The target was peptide methionine sulfoxide reductase MsrB, from bacteria.

Target sequence: MDSSSAKTSSPEALVTIMEFSPTGEPTGLRSVDRLSDDPSWKSRLSPQSYSVTRRHATDPPFSVAGYDSKEPGLYRCICCGTALFSSEAKFDSGTGWPSFTSPLAKENIATREDLSYGMRRVEVLCARCDAHMGHLFPDGPPPTGLRYCINMSALDFVPFPHKNSTPKDPQ

Starting minibinder sequence: QKKKELIEQEDAEKFVEDMLKAKTPEEALKALRKVVSKVKRVGTKENAEFLASYVRENFDKIKRQPMGNAILGYIPYFYEQLQ

The two are predicted to dock like this:
Amino acid sequence: MDSSSAKTSSPEALVTIMEFSPTGEPTGLRSVDRLSDDPSWKSRLSPQSYSVTRRHATDPPFSVAGYDSKEPGLYRCICCGTALFSSEAKFDSGTGWPSFTSPLAKENIATREDLSYGMRRVEVLCARCDAHMGHLFPDGPPPTGLRYCINMSALDFVPFPHKNSTPKDPQ
Amino acid sequence: QKKKELIEQEDAEKFVEDMLKAKTPEEALKALRKVVSKVKRVGTKENAEFLASYVRENFDKIKRQPMGNAILGYIPYFYEQLQ
């Protein structure tokens, strides 16, 4: 007798994310396809971004361009473009990796235990595509006491739109 | 005889000692930057493996210090030098 049972769509085939405008304002929750299994990641990502997000490598500290930037904007997942962090939550941790006190929306990230390298850490992932982003530590500053320590190669920085009135001007 | 620059047991011991004595994030960061710079310059699979092993043996003590959790991020980097 049979065994044909329908299970093509699992509850995990969709994920809810919060969308954000180019100016960093939330625009609403959206149910979207999960992108974890996209076979095109290797061809679409730089070797370093692929290695970090899909193979769990770690950026070298102090060396990936933008890790210490103070420019206002959003940090999106380099893989799928989901908005993950704001420059407004970014702080100088001194570690050589970009650090944030909180995500833009809790729906847009996931966490899980990471036991690699004989360590016990909390891994941070993009909720939509499961890209490895970095790790979460309880040693951050107010207001949250949290430090989201994120690989810059896992992020695509998109500056806020602005009027050109603040650049350094030698006067 | 030539002078050579390697990552030696003294370098690993000095790094762990500096981490254990650090009272501020700045002091811990200084120690990290110094050892990372040396690994980038003269690291080999053998001596980077030794450094990573020595740091791993002292995890519980190091993680209690300022920036101690930052050192946990450097362990993957040290292992990557083992390739």

Nothing was measured in a laboratory; every structure and outcome was a computed prediction.

## Mutant 1: positions 7 and 26

Checked computationally, mutating the binder's isoleucine 7 to leucine and glutamate 26 to phenylalanine looked like an upgrade. The starting design had no reliable placement on the target, whereas the mutant did. Neither Leu7, in a loop, nor Phe26, in helix 2, touched the target steadily, so their contacts did not explain the gain. This mutant became the baseline.

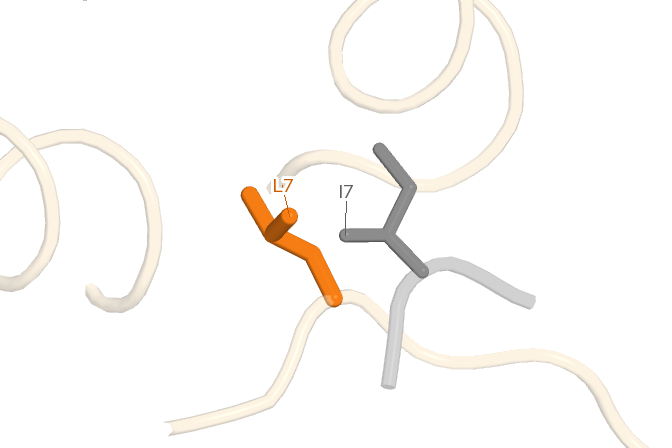
Isoleucine 7 to leucine, old side chain gray and new orange, with target residues (blue in other close-ups) too distant to draw. Only one of the repeated predictions is pictured each time, with dashes for its possible hydrogen bonds; only those that persist from model to model count as bonds in the text.

## Mutant 2: positions 76 and 80

The mutant carrying proline 76 to isoleucine and glutamate 80 to arginine was predicted to bind more weakly than the baseline. In helix 4, Pro76 had rested against target Tyr117 and Met119, while Glu80 had met target Ala57 and hydrogen-bonded to the Thr58 backbone. No dependable complex remained. Arginine may have been a poor hydrogen-bonding substitute, but neither mutation was tested alone.

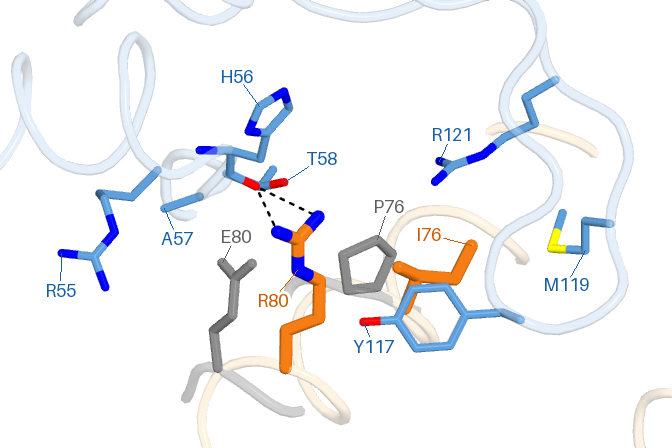
Proline 76 to isoleucine and glutamate 80 to arginine, near target Thr58, Tyr117 and Met119.

## Mutant 3: position 79

Tyrosine 79 to tryptophan was a probable draw in the predictions. Either ring lay against target Tyr117 from helix 4. New contacts elsewhere, with target Pro61, Thr95 and Met119, brought no net benefit, and binder Arg56 lost touch with target Gly118. Tyrosine was retained.

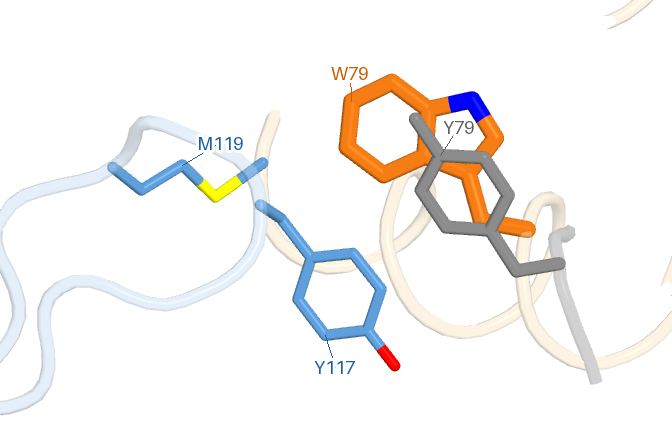
Tyrosine 79 to tryptophan, beside target Tyr117 and Met119.

## Mutant 4: position 69

With asparagine 69 changed to glutamate, the modelled binder fell far short of the baseline. Asn69, in helix 4, had leaned on target Phe137, and the mutant's placement became uncertain. The added negative charge may have been repelled by nearby target Asp139.

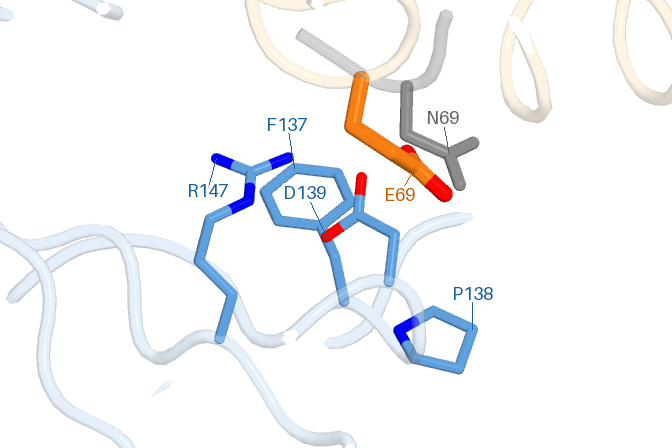
Asparagine 69 to glutamate, near target Phe137, Asp139 and Arg147.

## Mutant 5: positions 33 and 77

By computation, arginine 33 to proline with tyrosine 77 to glutamate looked like a severe downgrade. Arg33 had only grazed target Phe62, while Tyr77 had covered target Pro60 and Pro61, a favorable pairing of aromatic and proline rings. Either a proline distorting helix 2 or a charge replacing that ring could explain why no clear binding mode survived.

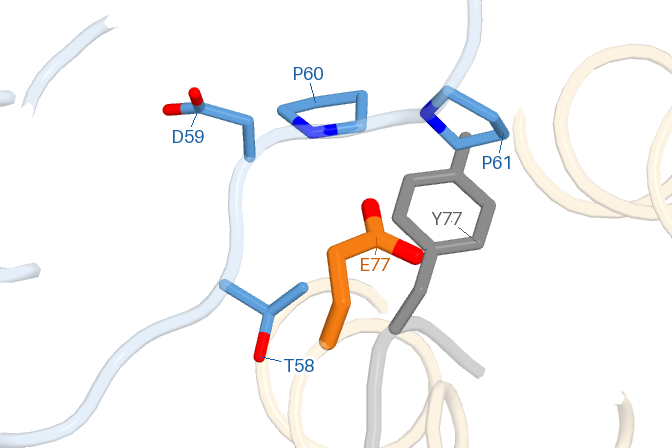
Tyrosine 77 to glutamate, facing target Asp59, Pro60 and Pro61.

## Mutant 6: positions 29 and 74

Against the baseline, the mutant with leucine 29 to lysine and tyrosine 74 to glycine was predicted to bind far more weakly. Leu29 had touched target Gly94. Tyr74 had fitted against target Pro61 and Trp97 and hydrogen-bonded to the Thr95 backbone. Glycine removed that side chain and may have loosened helix 4, although the lysine could also have unsettled the complex.

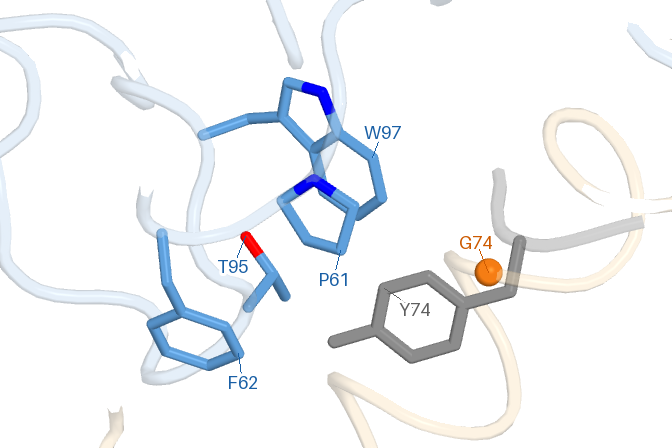
Tyrosine 74 to glycine, among target Pro61, Thr95 and Trp97.

## Mutant 7: position 80

Glutamate 80 to isoleucine brought a large predicted impairment. The branched hydrocarbon could not reproduce glutamate's hydrogen bond to the backbone of target Thr58, and the binder no longer docked convincingly. This suggested that the target loop needed a polar partner.

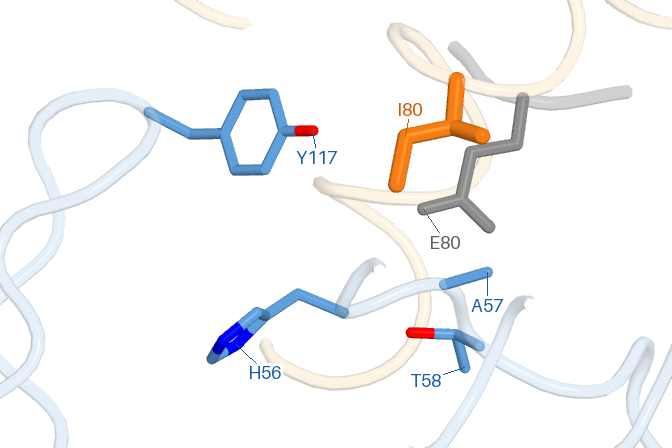
Glutamate 80 to isoleucine, beside target His56, Ala57 and Thr58.

## Mutant 8: positions 56 and 80

With arginine 56 to lysine and glutamate 80 to glutamine in place, the binder was predicted to underperform the baseline. Arg56, in helix 3, had lain along target Tyr117, Gly118 and Met119, hydrogen-bonding to the Tyr117 backbone, and Glu80 had held target Thr58. Both changes were conservative, yet the arrangement became unreliable. Lysine's shorter reach was one possible cause.

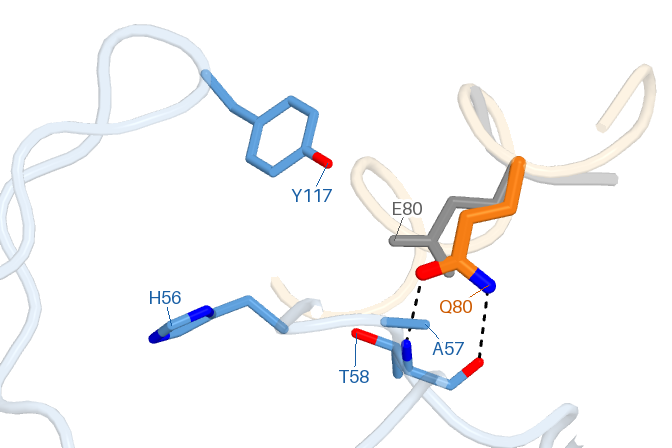
Glutamate 80 to glutamine, near target His56, Ala57 and Thr58.

## Mutant 9: positions 72 and 77

When modelled, leucine 72 to asparagine with tyrosine 77 to isoleucine looked like a step down. Leu72, in helix 4, had nestled among target Met119, Arg121 and Phe137, and Tyr77 against the target's proline pair. The mutant found no definite seat, perhaps because asparagine was too polar, isoleucine lacked a flat face, or both.

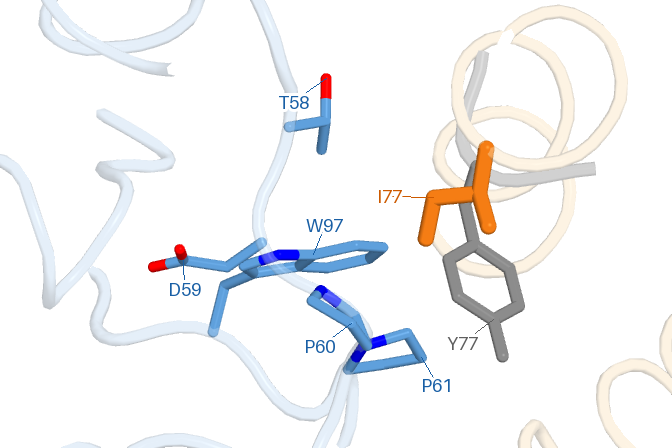
Tyrosine 77 to isoleucine, near target Pro60, Pro61 and Trp97.

## Mutant 10: positions 56 and 80

The mutant combining arginine 56 to serine and glutamate 80 to tryptophan had far weaker predicted binding than the baseline. Its position on the target was unresolved. Serine was probably too short to reach the backbone of target Tyr117, and bulky tryptophan was an unlikely replacement for a carboxylate at target Thr58.

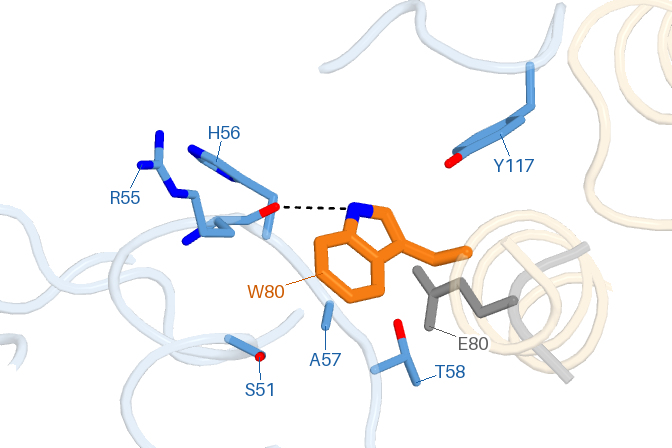
Glutamate 80 to tryptophan, near target Arg55, His56 and Thr58.

## Mutant 11: position 72

Leucine 72 to proline was a likely setback, according to the prediction. Besides its side-chain packing, Leu72 had made a backbone hydrogen bond to target Arg121. Proline offered less nonpolar reach and may have bent helix 4, leaving no trustworthy fit.

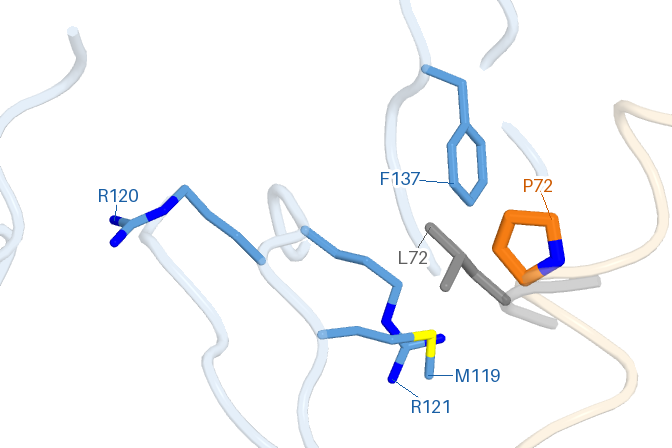
Leucine 72 to proline, beside target Met119, Arg121 and Phe137.

## Mutant 12: position 29

With leucine 29 changed to asparagine, the modelled binder trailed the baseline. Leucine had reached from helix 2 to target Gly94, and without it the docking was doubtful. Like the earlier lysine mutant, this was consistent with a preference for a nonpolar side chain.

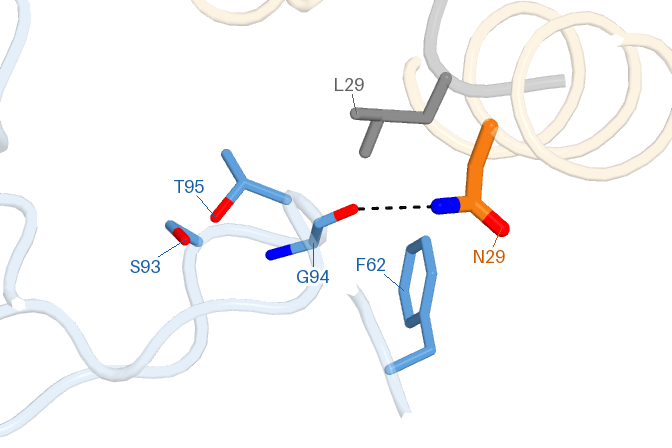
Leucine 29 to asparagine, near target Phe62, Gly94 and Thr95.

## Mutant 13: position 66

Assessed by computation, proline 66 to threonine looked like a major upgrade. Pro66, in helix 4, had made no lasting target contact, whereas threonine brushed target Ser93, Thr95, Asp139 and Arg147. Helix 2 also engaged, with binder Pro25, Phe26 and Leu29 meeting target Thr95, Phe62 and Pro61, respectively. A small hydroxyl-bearing residue plausibly suited this polar patch and let the whole binder settle better. This mutant became the baseline.

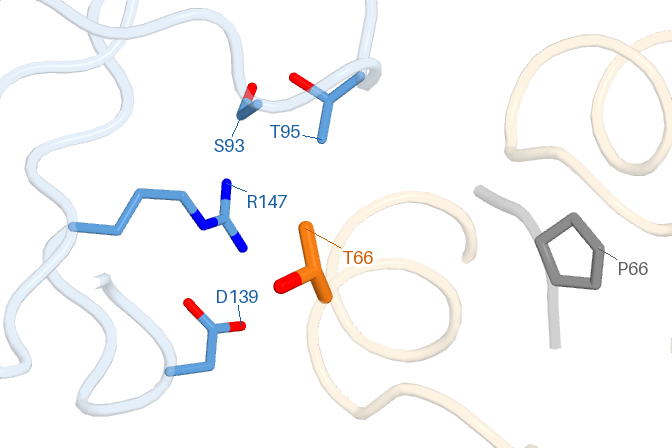
Proline 66 to threonine, with the old binder laid onto the new pose, near target Ser93, Thr95, Asp139 and Arg147.

## Mutant 14: positions 49 and 74

Compared with the new baseline, the mutant with glutamate 49 to serine and tyrosine 74 to phenylalanine was predicted to bind far more weakly. Glu49, in helix 3, had rested on target Tyr117. Phenylalanine kept the ring of Tyr74 but lacked its hydroxyl for bonding to the backbone of target Thr95. Either loss might have accounted for the poorly defined complex.

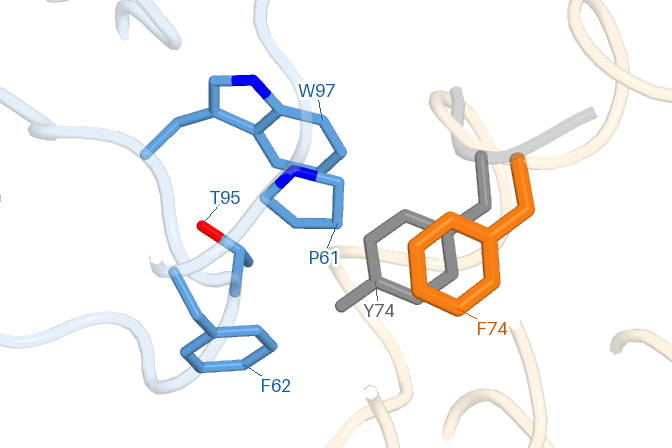
Tyrosine 74 to phenylalanine, among target Pro61, Thr95 and Trp97.

## Mutant 15: position 69

Asparagine 69 to arginine was a severe predicted impairment. In this baseline, Asn69 had both touched target Phe137 and hydrogen-bonded to target Asp139. Although arginine's charge complemented the aspartate, no credible complex emerged. Since glutamate had also fared badly, the site seemed to prefer a short, neutral side chain.

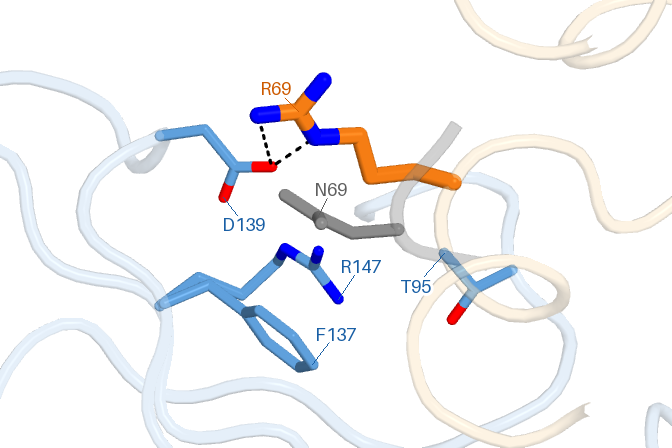
Asparagine 69 to arginine, near target Phe137, Asp139 and Arg147.

## Mutant 16: positions 76 and 80

With proline 76 to isoleucine and glutamate 80 to glutamine in place, the binder was predicted to outbind the baseline. Ile76 kept the contacts with target Tyr117 and Met119 and may have suited the helix better. Gln80 preserved the contacts with target Ala57 and Thr58 and added a hydrogen bond to the His56 backbone, presumably because an amide can donate as well as accept. Binder Ala48 lost contact with target Tyr117.

Both mutations were carried forward. Each had earlier appeared in a losing pair, which cast suspicion on their former partners, Arg80 and Lys56, although the baseline had since changed.

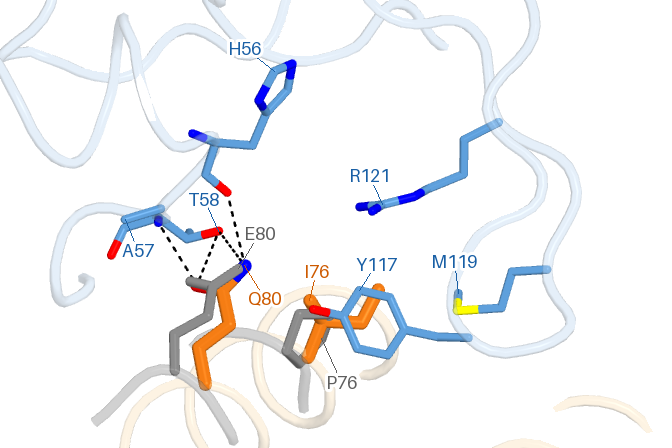
Proline 76 to isoleucine and glutamate 80 to glutamine, near target His56, Thr58, Tyr117 and Met119.

## Mutant 17: positions 5 and 73

In the computed comparison, glutamate 5 to lysine with glycine 73 to aspartate looked like a steep downgrade. Loop position 5 had no steady target contact either way. In helix 4, Gly73 had skimmed target Trp97, whereas aspartate pressed against it and formed a salt bridge with target Arg121. Binder Pro25 meanwhile lost target Thr95. Crowding or burial of the carboxylate may have cost more than the bridge returned, though its effect was not isolated.

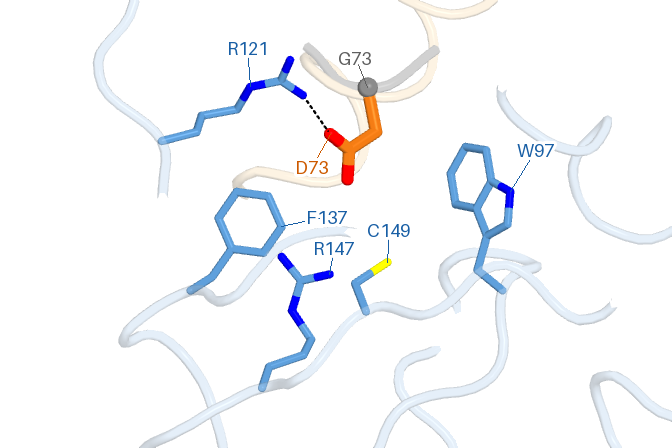
Glycine 73 to aspartate, beside target Trp97, Arg121 and Phe137.

## What the predictions favored

Mutant 16 was the best design, predicted to be far better than the start. It carried isoleucine 7 to leucine, glutamate 26 to phenylalanine, proline 66 to threonine, proline 76 to isoleucine and glutamate 80 to glutamine.

Final sequence: QKKKELLEQEDAEKFVEDMLKAKTPFEALKALRKVVSKVKRVGTKENAEFLASYVRENFDKIKRQTMGNAILGYIIYFYQQLQ

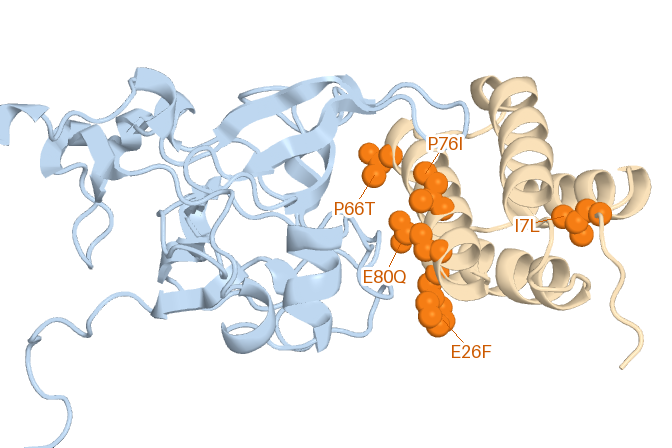
The final complex, target pale blue and binder pale orange, with side chains that differ from the start as orange spheres.

The predictions favored an interface carried by helix 4, with aliphatic Leu72 and Ile76 on target Met119 and an aromatic ring at 79 on target Tyr117. Tyrosines at 74 and 77 covered target Pro60, Pro61 and Trp97. Neutral polar groups supplied hydrogen bonds: Thr66 and Asn69 to target Asp139, Tyr74 to target Thr95, and Gln80 to target His56 and Thr58. In support, the binder's nonpolar Pro25, Phe26 and Leu29 met the target loops around Phe62 and Thr95, and its Glu49 flanked target Tyr117.

The predictions disfavored long charged residues at binder position 69, proline at 72, asparagine at 29 and isoleucine at 80. Less certainly, because the evidence came from paired mutations, they argued against replacing Arg56, Tyr74 or Tyr77, and against trading the small Gly73 for a charged residue, even to gain a salt bridge.